# Side-chain substitutions in a minibinder against ubiquitin-related modifier 1

The target was the ubiquitin-related modifier 1 homolog from Metakinetoplastina: MSNHNHITVQFAGGCELLFAKQTSLQLDGVVPTGTNLNGLVQLLKTNYVKERPDLLVDQTGQTLRPGILVLVNSCDAEVVGGMDYVLNDGDTVEFISTLHGG

The starting design was an 81-residue minibinder: SKAEIVERNIRGLFERLQAVASKLGGVEPFIYYNLPSDDPFKVDFEVKYDSKDPEVLKEVEKLKKILQNSLKMIIENAKKQ

Folding the sequences together gives this model.
Amino acid sequence: MSNHNHITVQFAGGCELLFAKQTSLQLDGVVPTGTNLNGLVQLLKTNYVKERPDLLVDQTGQTLRPGILVLVNSCDAEVVGGMDYVLNDGDTVEFISTLHGG
Amino acid sequence: SKAEIVERNIRGLFERLQAVASKLGGVEPFIYYNLPSDDPFKVDFEVKYDSKDPEVLKEVEKLKKILQNSLKMIIENAKKQ
């Protein structure tokens, strides 16, 4: 019956500023089953970012900007498949900006 | 080999998390890790930093937790194969 997931998205390191200072979003019933992390980024860019999408995605608009670390359930996403990781129901995904001030 | 793949994944993890650690303002925490040549499953690490700022301490503890969880997953995935 359900073909959509319940996904919690969290932001840190300055990423929250792109989303009107929200540090957490609850995405219930809006993330289709089978969506990978890159698809989640597109969904966030299209439907949830409030300003400066150029600080979330690269100049092509198709990939996450370098310098943003992605965690899946408190684990570095690269360990579980990187941006091709297919989301599971109940996953928590965190985006942490690593943009250097120095 | 399987051991080489595990070592590469562990080294890549520490490199990525060192980039996160380097953003901590005027404090540049450094991740030291020991990857034994005879058993990569015995990897350990230490995060060194010079700060008593509660916000820095909080971020360092988060960094340690990410490292611990990620190492656990690398090791578990290697044992399944």

All structures and binding effects described here were computed, not measured.

The target site comprised hydrophobic strand residues (Leu69, Leu71, Ile96), a loop including Ser74, Cys75 and Asp76, and a helix bearing Glu78, Val79 and Val80, along with Gly13, Glu94, Ser97 and Thr98. The binder faced it with two helices. Each variant was made from the current lead, initially the starting design.

1. Changing leucine 13 to isoleucine, lysine 62 to histidine and serine 70 to tyrosine sharply reduced predicted binding. Leu13, in helix 1, had rested against target Asp76. In helix 2, Lys62 had formed a salt bridge with target Glu94, and Ser70 a hydrogen bond to the Asp76 backbone. The variant could not be placed reliably. Crowding by tyrosine or loss of the charge pair may have been responsible.

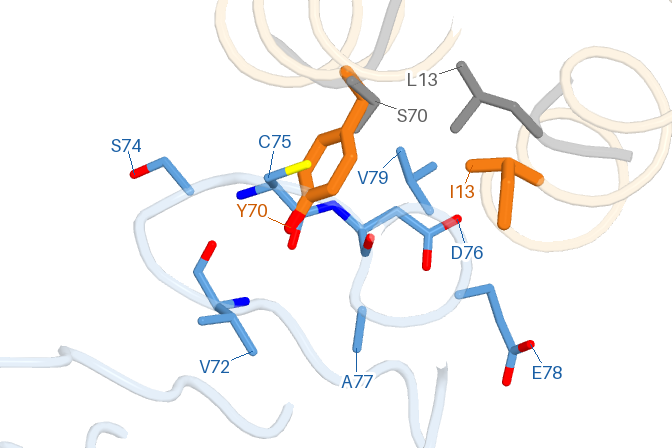
Serine 70 to tyrosine and leucine 13 to isoleucine, overlaid on the earlier pose, with old side chains gray, new ones orange and target residues, including Asp76 and Val79, blue. These views use one predicted model apiece and draw its polar contacts as dashes; the text counts only contacts that most of the models share.

2. When lysine 23 was changed to tyrosine in helix 1, predicted binding stayed about level. Hydrogen bonds to the backbone of target Gly13 and Ser97 gave way to a hydrogen bond and packing with target His100, apparently an even exchange. Lysine was retained.

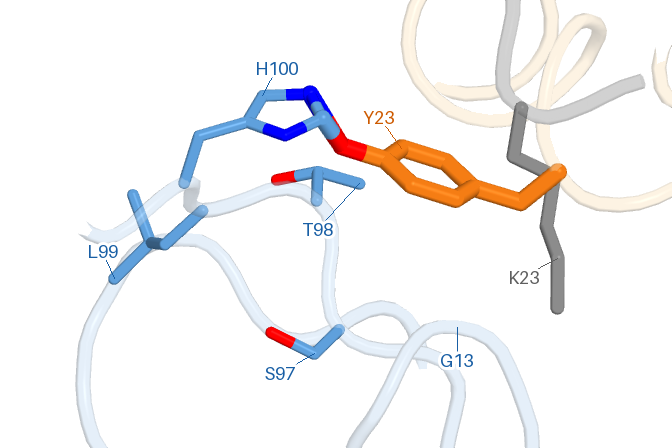
Lysine 23 to tyrosine near target Gly13, Ser97 and His100, with the old binder overlaid on the new pose.

3. The variant with alanine 19 to glutamine, serine 22 to threonine and isoleucine 74 to tryptophan was predicted to associate less readily than the current lead. Both helix 1 positions lost marginal contacts around target His100, while Trp74 still met target Val79. Binder Val20 and Leu24 gained contacts as Leu13 and Met73 lost some, suggesting an unfavorable shift in how the helices sat.

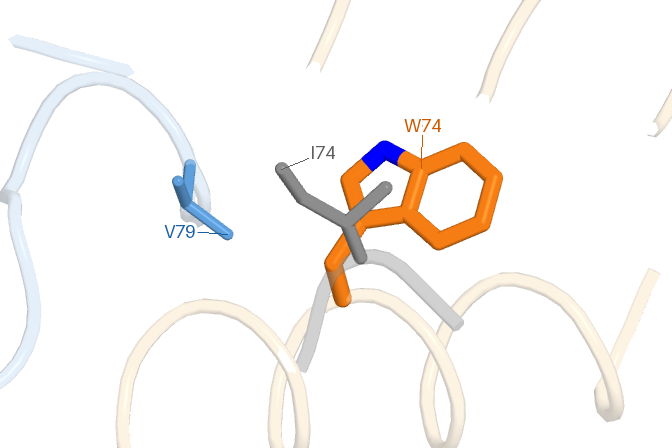
Isoleucine 74 to tryptophan beside target Val79.

4. Modelled with glutamate 28 to arginine, isoleucine 66 to tyrosine and isoleucine 74 to lysine, the design seemed a much weaker binder and had no dependable pose. Glu28, in strand 1, had made no lasting contact, but the isoleucines had covered target Leu71 and Val79. More polar replacements probably suited these hydrophobic partners poorly.

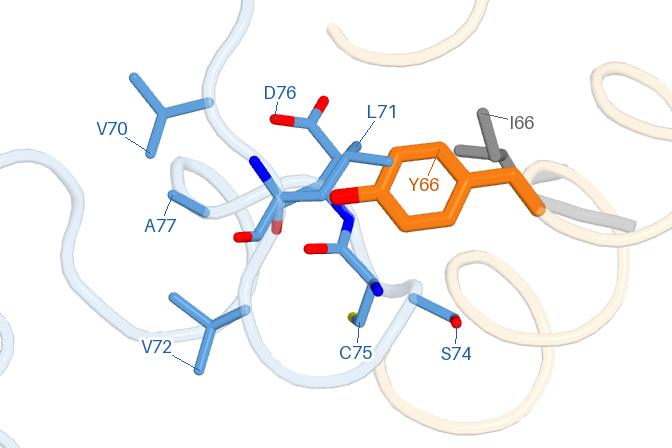
Isoleucine 66 to tyrosine, overlaid on the earlier pose near target Leu71 and Ser74.

5. The binder bearing serine 70 to valine fell far below the current lead in predicted binding, and its placement became uncertain. Serine had touched target Val79 and hydrogen-bonded to the Asp76 backbone. Valine lacks a hydroxyl and may have left that backbone without a polar partner.

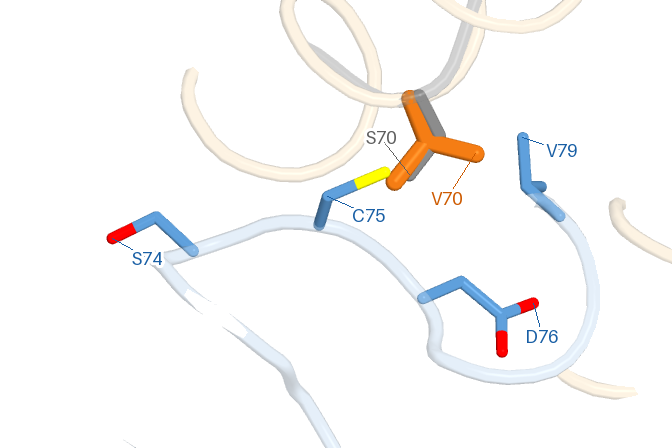
Serine 70 to valine, overlaid on the earlier pose near target Asp76 and Val79.

6. Introduced together, valine 20 to phenylalanine, glutamate 28 to histidine and serine 70 to tyrosine greatly loosened modelled binding. No reliable complex emerged. Val20, in helix 1, had fitted against target Leu69 and Thr98, and Ser70 against the Asp76 loop, so the aromatic rings may have lacked room.

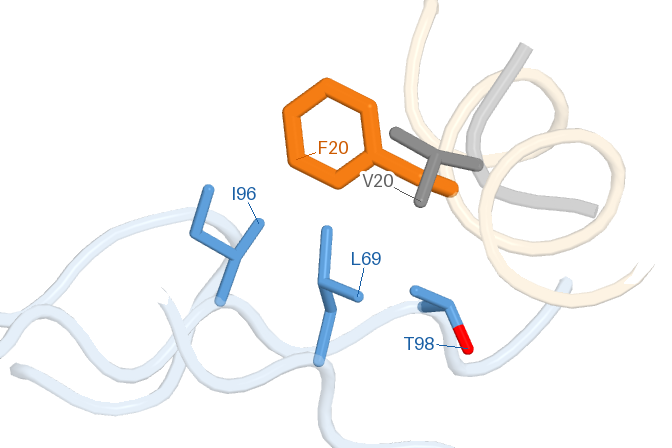
Valine 20 to phenylalanine, overlaid on the earlier pose near target Leu69, Ile96 and Thr98.

7. Changing serine 22 to tyrosine, glutamate 28 to threonine and isoleucine 66 to histidine strongly reduced predicted binding and left the pose unresolved. Of the original residues, only Ile66 had packed firmly, against target Leu71, making its replacement by a polar ring a plausible cause.

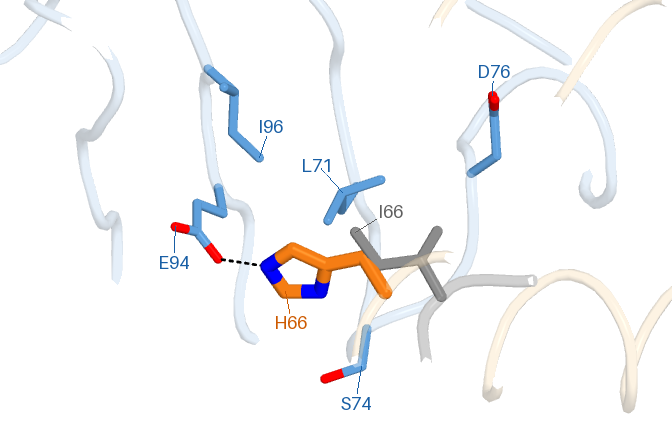
Isoleucine 66 to histidine with target Leu71, Glu94 and Ile96.

8. When phenylalanine 30 was changed to valine, predicted binding went up. Neither side chain at this strand 1 position contacted the target consistently, so the contacts did not explain the gain. This variant became the current lead.

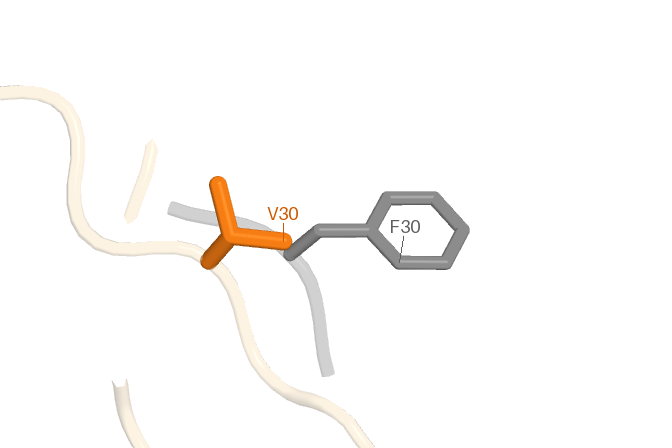
Phenylalanine 30 to valine, with no target residue near enough to draw.

9. The variant with leucine 17 to phenylalanine, lysine 23 to glutamine and isoleucine 66 to tryptophan was predicted to associate far less readily. Position 17, in helix 1, lost its contact with target Leu69. Gln23 kept target Thr98 and bonded to the Ser97 backbone, while Trp66 spread from target Leu71 onto Ser74 and Asp76. A large ring against this polar loop may have been a liability despite the extra contact.

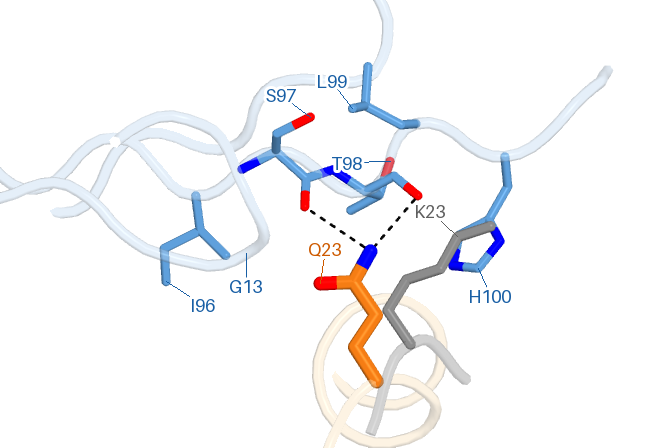
Lysine 23 to glutamine near target Ser97 and Thr98.

10. Modelled with alanine 19 to glutamate, lysine 23 to glutamate and lysine 62 to arginine, the design appeared to bind more weakly. Glu19 still grazed target Thr98, Glu23 kept Thr98 and added a hydrogen bond to target His100, and Arg62 preserved the bridge to target Glu94. These contacts offered no explanation, although added negative charge may have been unwelcome near an acidic site.

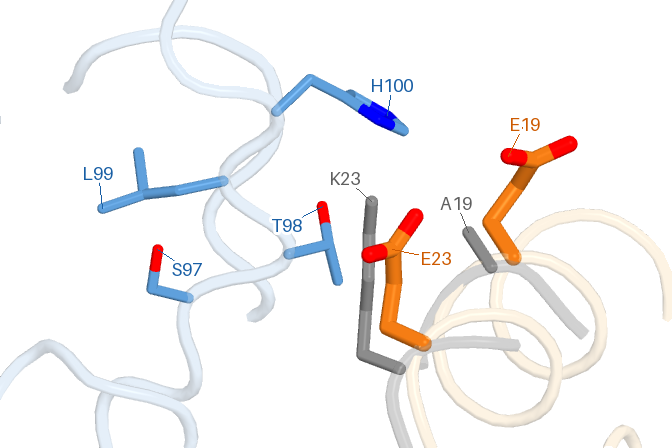
Lysine 23 to glutamate and alanine 19 to glutamate near target Thr98 and His100.

11. The binder bearing tyrosine 32 to proline, serine 37 to isoleucine and serine 70 to threonine outperformed the current lead in predicted binding and replaced it. Loop positions 32 and 37 made no regular target contact. Thr70 kept the hydrogen bond to the target Asp76 backbone while packing against Cys75, Asp76 and Val79. Binder Asn77 also gained a bond to the Val79 backbone. Threonine resembles valine in shape, so the contrast with variant 5 suggested a role for the hydroxyl, though the loop substitutions may have contributed.

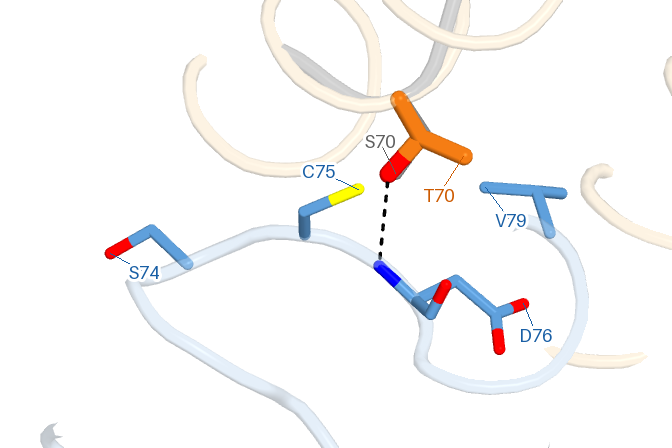
Serine 70 to threonine with target Cys75, Asp76 and Val79.

12. Built into the current lead, arginine 16 to histidine, alanine 19 to leucine and lysine 62 to asparagine greatly loosened computed binding, leaving no trustworthy pose. Ala19 had lain against target Thr98, while Arg16 and Lys62 had formed salt bridges with target Asp76 and Glu94. Removing both positive charges was probably costly.

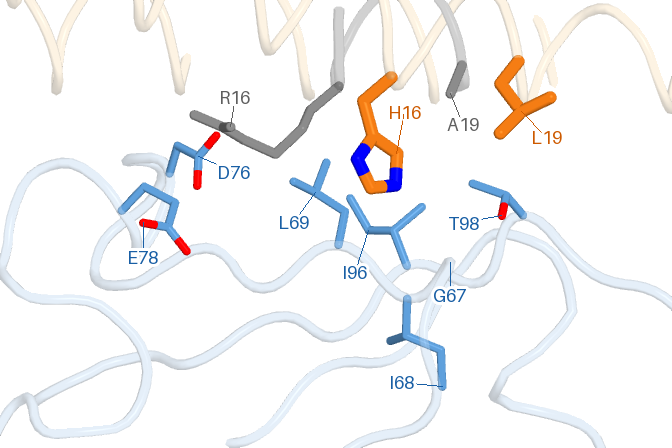
Arginine 16 to histidine and alanine 19 to leucine near target Asp76, Glu78 and Thr98.

13. Changing arginine 16 to glutamate severely reduced predicted binding, and the binder could not be positioned with confidence. From helix 1, arginine had paired with target Asp76 and packed against Leu69 and Glu78. The shorter, negative glutamate was presumably repelled by the two acidic residues.

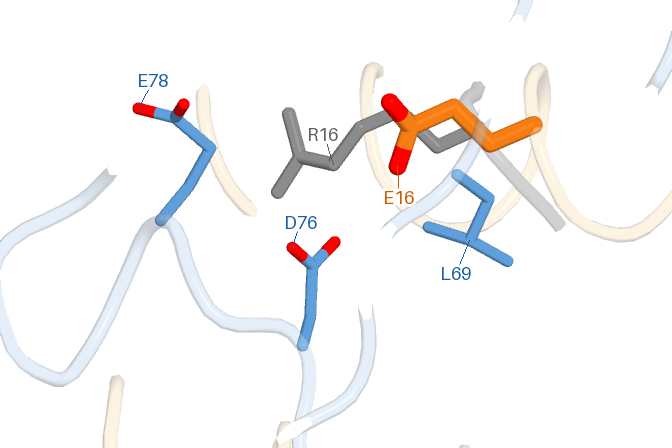
Arginine 16 to glutamate with target Leu69, Asp76 and Glu78.

14. With lysine 65 to isoleucine, methionine 73 to glutamine and lysine 79 to leucine, all in helix 2, predicted binding rose. Ile65 only brushed target Ser74, where lysine had packed. Gln73 retained target Cys75, Val79 and Val80, and binder position 79 still had no steady partner. Elsewhere, binder Asn69 gained packing with Cys75, and Arg16 lost packing with target Asp76 but kept its salt bridge. No single contact clearly explained the gain, and all three substitutions were carried forward.

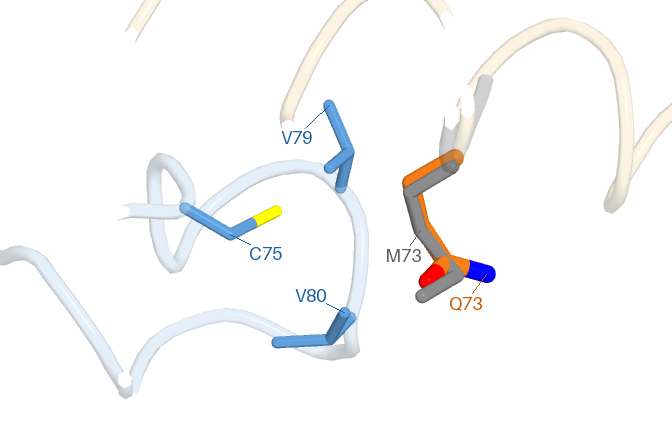
Methionine 73 to glutamine with target Cys75, Val79 and Val80.

15. The alanine 19 to lysine variant was predicted to associate about as readily as the current lead. Both residues rested on target Thr98, and the longer side chain found no new partner. Alanine was retained.

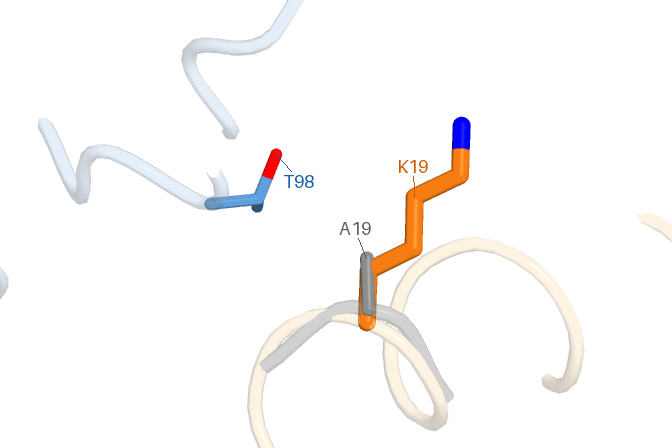
Alanine 19 to lysine beside target Thr98.

16. Modelled with aspartate 44 to glutamate, the design seemed to bind much as before. The substitution conserved the charge at a loop position with no persistent target contact, and it was not adopted.

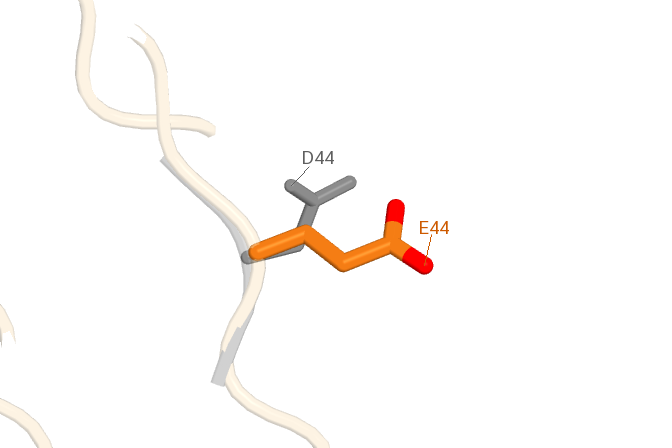
Aspartate 44 to glutamate, with no target residue near enough to draw.

Variant 14 was the best design, with a confidently modelled interface and far better predicted binding than the start. It carried Val30, Pro32, Ile37, Ile65, Thr70, Gln73 and Leu79 in the sequence: SKAEIVERNIRGLFERLQAVASKLGGVEPVIPYNLPIDDPFKVDFEVKYDSKDPEVLKEVEKLKIILQNTLKQIIENALKQ

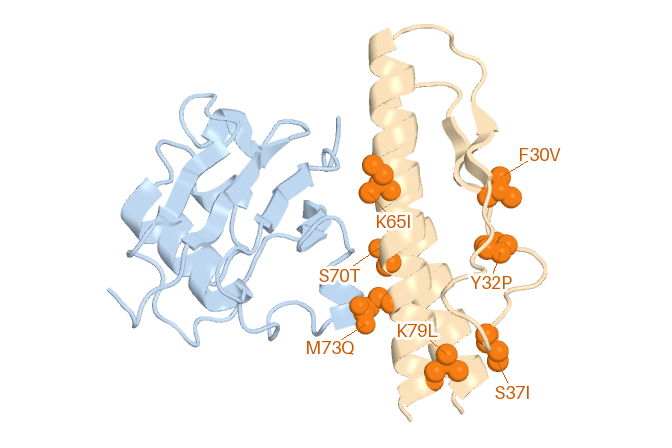
The final complex, with the target pale blue, the binder pale orange and side chains differing from the start as orange spheres.

The predictions favored a binder with a long, positive side chain at position 16, facing target Asp76 and Glu78, and a small hydroxyl-bearing residue at 70, against the Asp76 backbone. Single substitutions supported both preferences. Combined substitutions suggested, less firmly, keeping Lys62 opposite target Glu94 and aliphatic Ile66 and Ile74 on target Leu71 and Val79. Binder Lys23, Asn69 and Asn77 supplied further hydrogen bonds to the target backbone, while Leu13, Ala19 and Gln73 added packing. Positions 19 and 23 tolerated some variation, and position 30 mattered without steady contact. The predictions disfavored negative charge at 16 and valine at 70, as well as every tested combination with a ring at 66 or 70.